# Designing a minibinder for RPB7

Our target is DNA-directed RNA polymerase II subunit RPB7.

Target sequence: MFYHISLEQEILLHPRYFGPQLLETVKQKLYSEVEGTCTGKYGFVIAVTTIDQIGSGVIQPGQGFVVYPVKYKAIVFRPFKGEVLDAVVKQINKVGMFAEIGPLSCFISHHSIPADMQFCPNGNPPCYKSKDEDVVISGEDKIRLKIVGTRVDATGIFAIGTLMDDYLGLVSN

Starting binder: QEFSFEDFFFSNDRSIRRFFRSFERSFFRLIKKFQRARKSGESDEDMRELRKRLLEAFYEAARRFREAMRRFRERERQ

Folding the sequences together gives this model.
């Protein structure tokens, strides 16, 4: 889900950047440090919307930097367990499917794909296909999935999804 | 101050699901545009305009969602 929340960040600034452009420099540094990052607590920071306060600088003894506490608001994306979302399939193999939910990567294990769907490595292209062949899921198809968990790692946040429900799976036009 | 679409998790209502699909399509497209512009190093003015558009789209979606939830709750009471 999307949230508009208040956040805080410490911005380190070398004294060489002091001057009439100080506020703009702090703003640009804030954007570069927080936008596109993720935390397990707040999720994926999409965009800073307002900067509410830039506090007084605190000199860091021995390092030559000044630390500015910045309070701001941002739009964040934090998926929830049980959330139903549409995604675009990016990769299919025997272990499952990899999909994108907007900025978020998602994995669907083959154990979370309905049992009547079989992996077809020699399909054109590789796909998961139902036994009656009415449903075929391949790369770039749109699917509806349910979030069963999320994981935060060094590269960001990603979701674990399932297609195991009547209204999940391939999305018709 | 804060807004959330958490009620989507528990709704099977067709109008709530239609709202979510419409919002998802348009808002994720705008997010992707913002991310591409940031990566390409677009001007500060262009990035400011995109941030403004994201904020406006977020609160417009929030208004439309609250209206959809109001209609859904009215149907449940009948």

Every structure and binding effect here is a model prediction, and experiments might show something different.

## Trial 1: F3K and F27M

We begin with the binder's F3, which grazes target F2, Y3 and H4, and its F27, which rests against target F2 and I75. The predicted outcome of F3K with F27M is a loss of engagement. The variant has no reliable placement, perhaps for want of either ring. The starting binder remains our template, the best design so far.

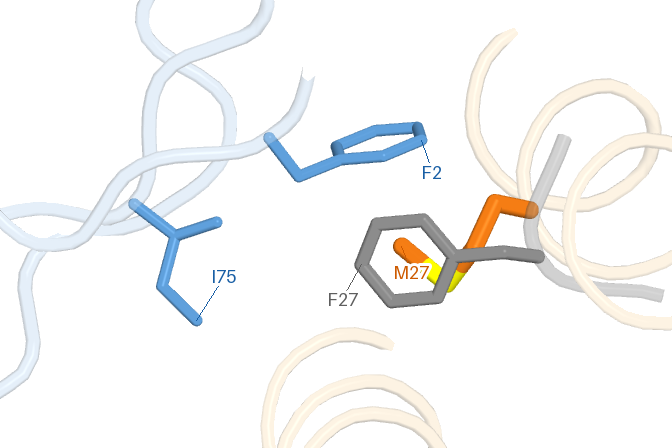
F27M beside target F2 and I75, with the old side chain gray, the new one orange and target residues blue. Here and below, any dashes link polar atoms that lie close in one sampled model; the description keeps to bonds found in a majority of the models.

## Trial 2: L54I and F58Y

In the binder's third helix, L54 brushes target A47 and I75, while F58 lies against target F2, Y3, H4 and I75. When L54I and F58Y are introduced, the modelled complex is tighter. I54 settles against I75, and Y58 keeps the ring's contacts while adding a hydrogen bond to the H4 backbone. Either could help, and both enter the template.

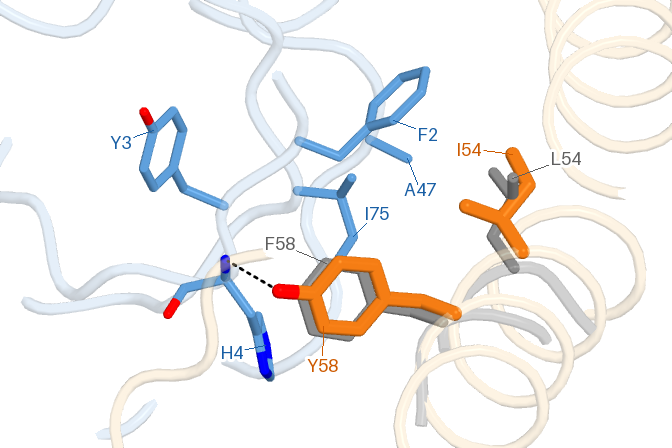
F58Y and L54I with target F2, Y3, H4, A47 and I75.

## Trial 3: S15E and I31Y

In the second helix, S15 has no lasting target contact, and I31 touches target F2, I46 and P103. For S15E with I31Y, predicted binding rises sharply. E15 stays clear, while Y31 trades F2 for target G102. The broad ring plausibly covers this nonpolar patch better, though its effect isn't isolated. We carry both forward.

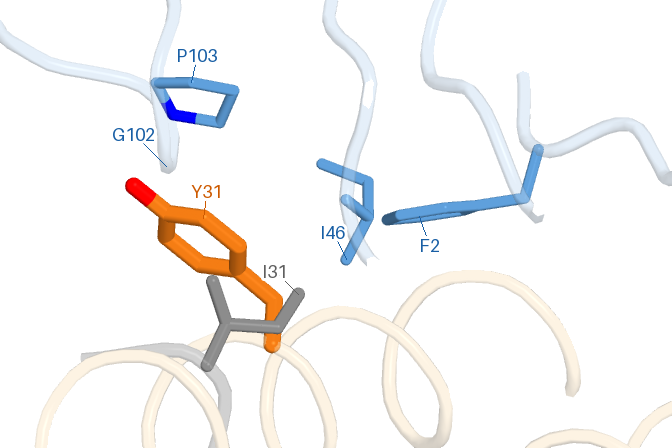
I31Y with target F2, I46, G102 and P103.

## Trial 4: F27I and Y58F

Here the template's F27 meets target F2 and I75, and its Y58 meets target Y3, H4 and I75. The outcome of F27I with Y58F is a large loss in predicted engagement. I27 reaches only F2, and F58 keeps its neighbours but has no hydroxyl. Shorter reach, lost hydrogen bonding or both may be responsible. The template stands.

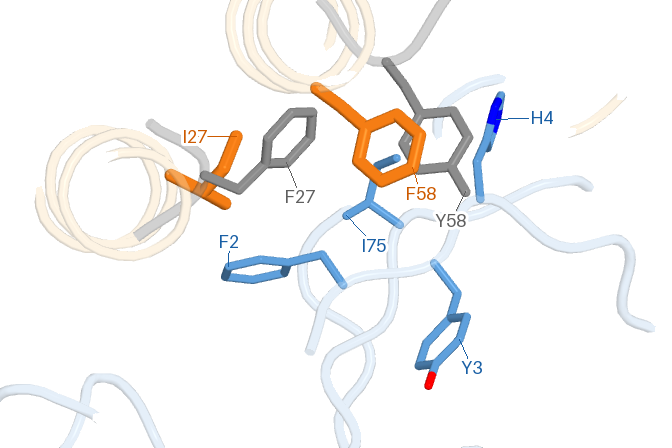
Y58F and F27I with target F2, Y3, H4 and I75.

## Trial 5: R17Q, L55I and Y59F

The binder's R17 makes no steady contact, L55 touches target T49, and Y59 skims target H4. With R17Q, L55I and Y59F, the complex is predicted to be tighter. The binder shifts: I55 keeps T49, F59 sits more firmly on H4, and Q17 stays free. Closer packing may explain the gain, but we can't divide the credit. All three join the template.

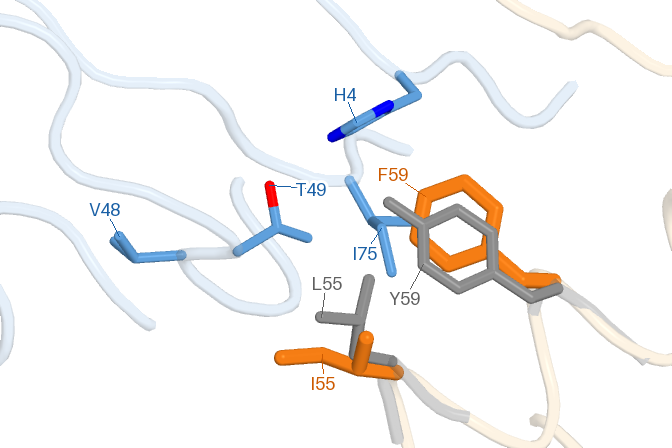
L55I and Y59F with target H4, V48, T49 and I75, the old binder laid onto the new pose.

## Trial 6: D13N and F27I

D13 sits in a binder loop without a stable target partner, and F27 now spans target F2 and I46. For D13N with F27I, computed binding falls steeply. N13 finds no partner either, while I27 keeps F2 and loses I46. I suspect isoleucine is too short to bridge them. We keep the template.

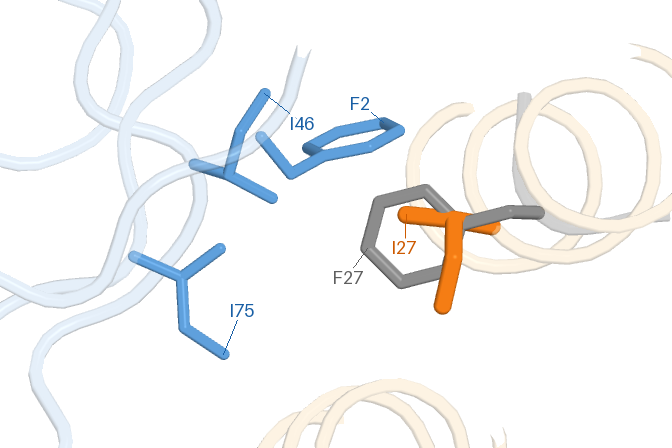
F27I with target F2, I46 and I75.

## Trial 7: D7E, N12H and A61M

None of the binder's D7, N12 and A61 touches the target consistently. The predicted outcome of D7E, N12H and A61M is poorer engagement. E7 just reaches target M1, Y3 and F80, the others remain apart, and some packing elsewhere disappears. The new contacts don't explain the loss, and the template stays.

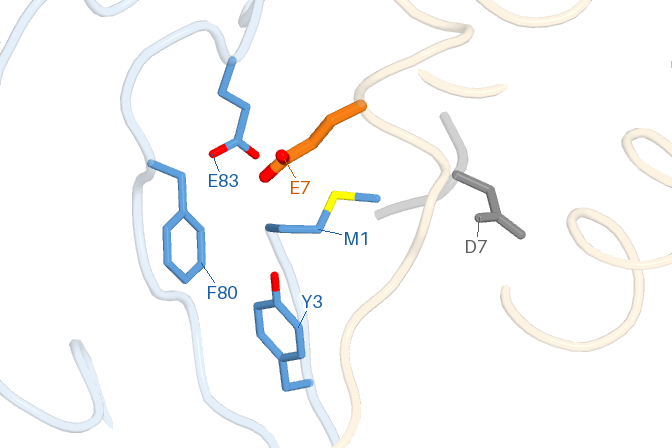
D7E with target M1, Y3, F80 and E83, the old binder laid onto the new pose.

## Trial 8: F20N, E24A and E74R

The binder's F20 leans on target L85, and its E74 has no regular contact. Its E24 touches target L85 and D86, hydrogen bonding to the D86 backbone despite their like charges. When F20N, E24A and E74R go in, modelled binding is about the same. N20 moves to target M1, A24 meets target F2, and R74 stays free. Relief from repulsion may offset the lost bond. The template is unchanged.

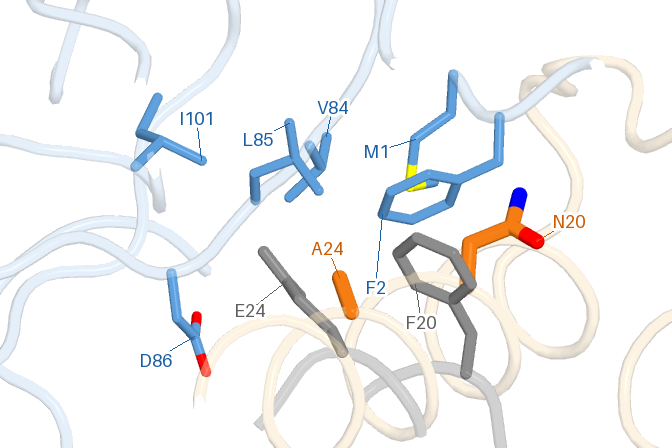
E24A and F20N with target M1, F2, V84, L85, D86 and I101.

## Trial 9: D7E, F23Y and D44P

On the binder, D7 has no steady partner, F23 touches target F2, and D44 touches target Q28. For D7E, F23Y and D44P together, predicted binding drops a long way. E7 is free, Y23 keeps F2, and P44 only grazes Q28. A hydroxyl may be unwelcome near F2, or proline may disturb the helix, but the contacts don't settle it. We discard the variant.

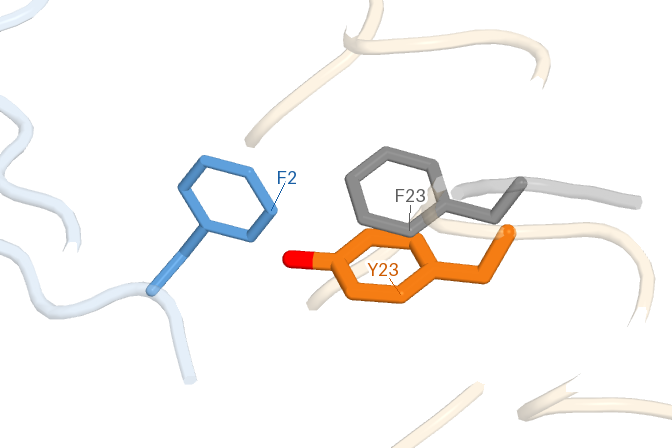
F23Y beside target F2.

## Trial 10: E2D, F34L and D44P

The binder's E2 lies against target H4, F34 against target E35, and D44 against target Q28. The outcome of E2D, F34L and D44P is essentially no change in predicted engagement. D2 lets go, L34 brushes target I46 and A47, and P44 skims Q28. Proline is tolerated here, which points suspicion in the previous trial toward D7E or F23Y. The template holds.

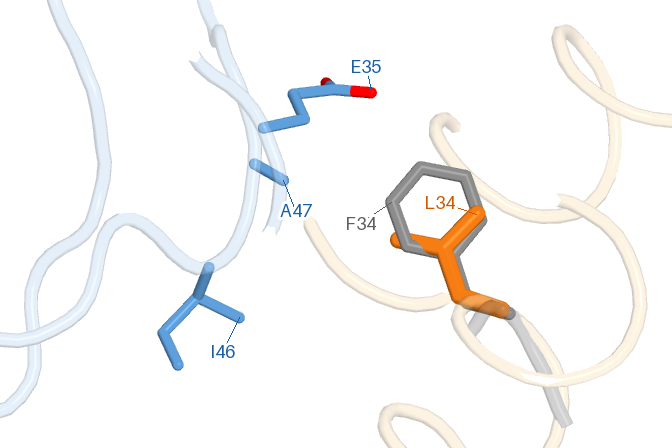
F34L with target E35, I46 and A47.

## Trial 11: F27I and Q35L

We return to the binder's F27, across target F2 and I46, along with Q35, which has no lasting contact. When F27I and Q35L are introduced, the modelled complex is weaker. L35 lightly meets target G36, and I27 again loses I46. Seeing F27I fare poorly with different companions strengthens the case for the ring. Neither replacement is kept.

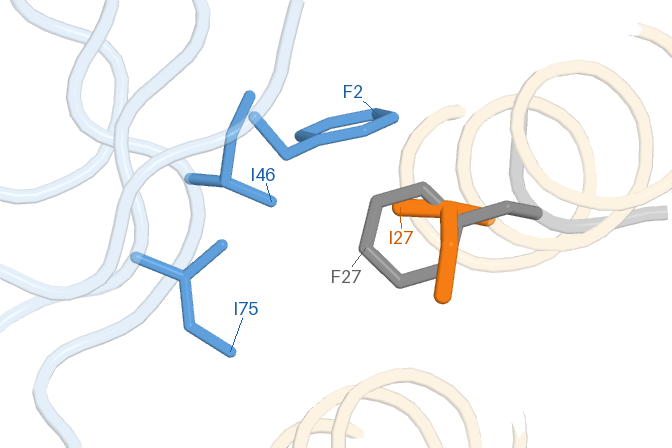
F27I with target F2, I46 and I75.

## Trial 12: F28Y and Y58F

The binder's F28 nestles among target F2, F77, I101, G102 and P103, and Y58 contacts target F2, H4 and I75. For F28Y with Y58F, predicted binding decreases greatly. No dependable pose emerges. Burying a hydroxyl in that greasy pocket could be costly, but Y58F also featured in an earlier large loss. We stay with the template.

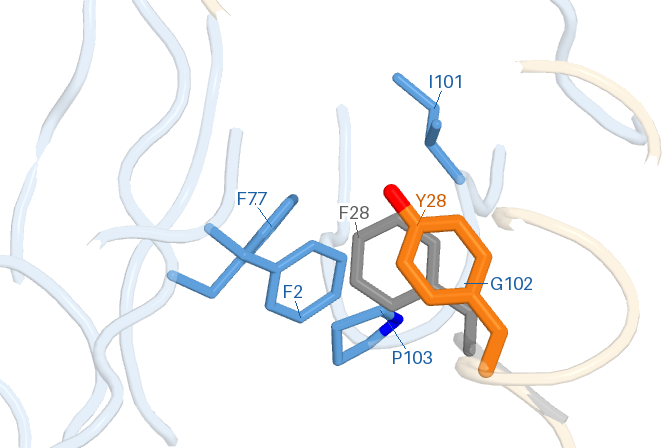
F28Y with target F2, F77, I101, G102 and P103.

## Trial 13: R21Y and Y31D

The binder's R21 hydrogen bonds to the backbone of target V84 and lies against the like-charged target R144. Binder Y31 covers target I46 and P103. The predicted outcome of R21Y with Y31D is a major loss of engagement, with no trustworthy placement. Aspartate probably suits the nonpolar patch badly, and the arginine's bond may be missed too. Both are dropped.

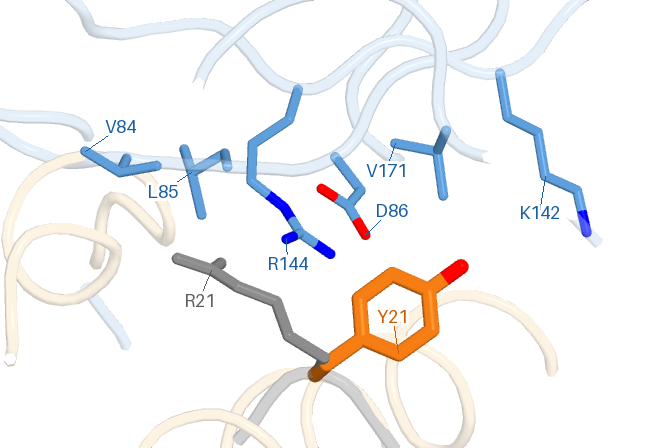
R21Y with target V84, L85, D86, K142, R144 and V171, the variant laid onto the earlier design's pose.

## Trial 14: F20L, F27V and Y58M

Now consider the binder's F20 on target L85, F27 on target F2 and I46, and Y58 on target F2, H4 and I75. With F20L, F27V and Y58M, the computed complex is much weaker. L20 merely brushes target M1, V27 loses I46, and M58 loses H4. Since position 20 has tolerated asparagine, the other two rings seem the likelier cause. The template stands.

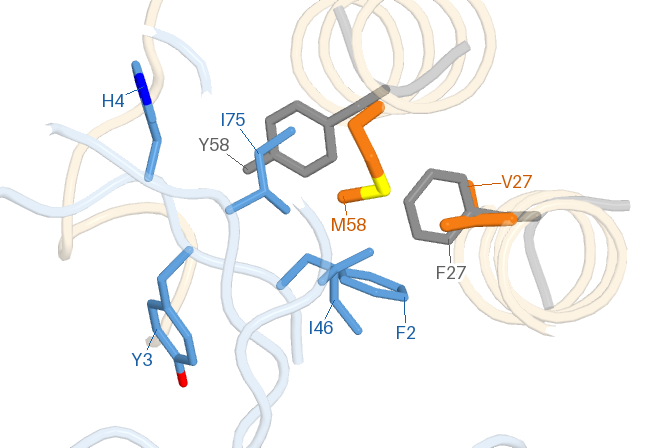
Y58M and F27V with target F2, Y3, H4, I46 and I75.

## Trial 15: E2K, E24D and Q35I

The binder's E2 touches target H4, its E24 engages target L85 and D86, and its Q35 is free. For E2K, E24D and Q35I, predicted binding falls heavily. K2 grazes target Y3 and I35 grazes target G36. D24 loses the packing and backbone bond, and sits near the acidic target E83. Unlike alanine, it may keep a repulsion with nothing in return, though its companions could also matter. We keep none of them.

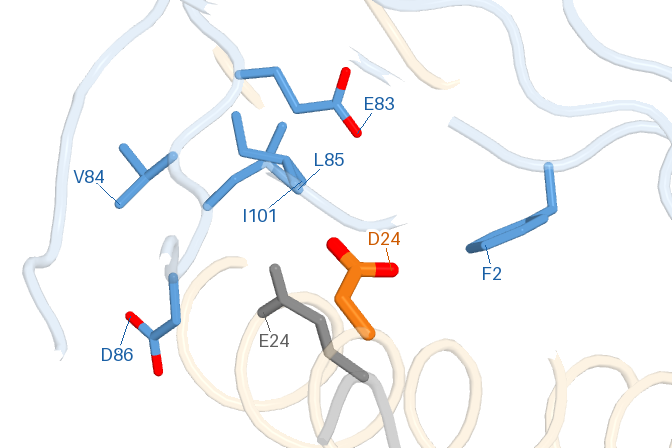
E24D with target F2, E83, V84, L85, D86 and I101.

## Trial 16: E2V and F34E

Again we take the binder's E2, on target H4, and F34, on target E35. The outcome of E2V with F34E is a large predicted loss of engagement, and the pose becomes uncertain. Glutamate beside E35 could be repelled where leucine was acceptable, although valine's part is unknown. The template remains.

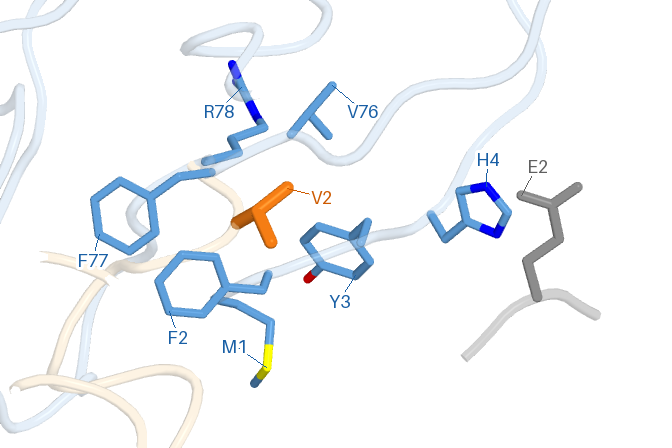
E2V with target M1, F2, Y3, H4, V76, F77 and R78, the variant laid onto the earlier design's pose.

## Trial 17: Y31F, R51E and F59M

Binder Y31 rests on target I46 and P103, and F59 on target H4. Binder R51 lies against the target's own Y31 and forms a salt bridge with target E35. When Y31F, R51E and F59M are introduced, the modelled complex is far weaker, with no convincing arrangement. Reversing the charge opposite E35 is my main suspect, but the lost hydroxyl and ring could contribute. The template is retained.

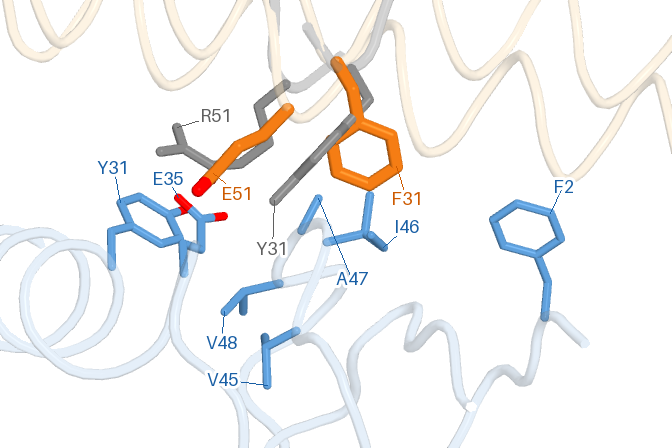
Y31F and R51E with target F2, Y31, E35, V45, I46, A47 and V48, the variant laid onto the earlier design's pose.

## Trial 18: F3R and F34Q

The binder's F3 makes a backbone-to-backbone hydrogen bond with target H4, and F34 sits against target E35. For F3R with F34Q, predicted binding declines sharply, and no reliable pose is found. Arginine could still make that bond, so the side chains probably matter. Glutamine is neutral, hinting that position 34 needs nonpolar character, though F3R alone might explain the loss. We keep the template.

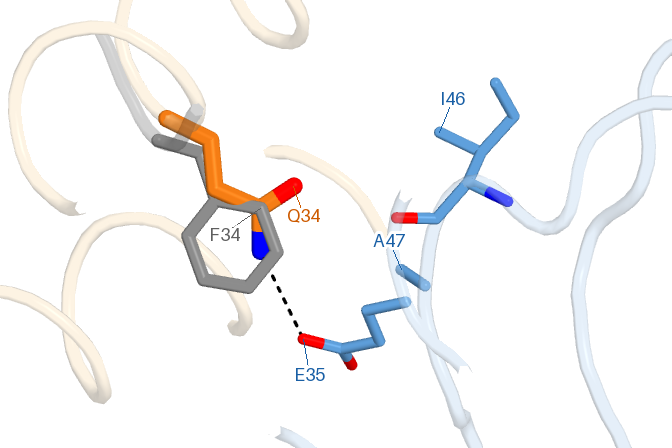
F34Q with target E35, I46 and A47.

## What this target wants

The best design is the template from trial 5, carrying S15E, R17Q, I31Y, L54I, L55I, F58Y and Y59F. It is predicted to bind far better than the start, with a confidently modelled interface.

Final binder: QEFSFEDFFFSNDREIQRFFRSFERSFFRLYKKFQRARKSGESDEDMRELRKRIIEAYFEAARRFREAMRRFRERERQ

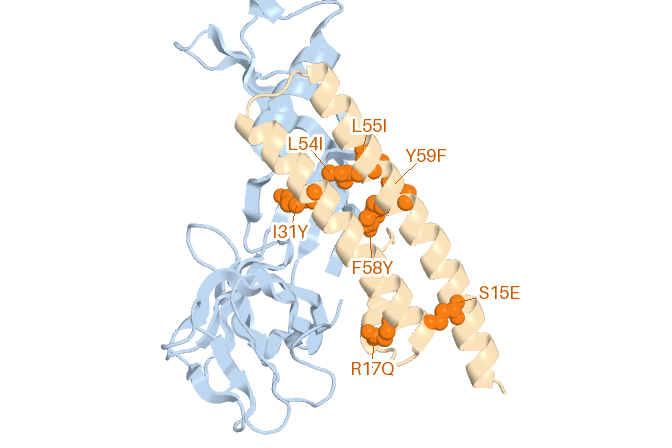
The whole final complex, with the target pale blue, the binder pale orange and side chains that differ from the start as orange spheres.

Because replacements always came in groups, advice on any one position is an inference. The predictions favor an aromatic core: binder F23, F27, F28 and Y58 surround target F2, with F28 reaching the F77 and I101 pocket. They favor tyrosine at binder position 31, over target I46 and P103, and tyrosine at 58 with phenylalanine at 59, against target H4. Isoleucines at 54 and 55 accompany predicted gains.

Around that core, the models favor keeping binder R51 opposite target E35, R21 at the target V84 backbone, and nonpolar side chains at 3 and 34. Binder positions 20 and 44 look more forgiving.

The predictions argue against smaller, nonaromatic residues at binder position 27, added hydroxyls at 23 or 28, and removing the hydroxyl at 58. They also disfavor positive charges at 3, aspartate at 24 or 31, and acidic side chains facing the target's E35.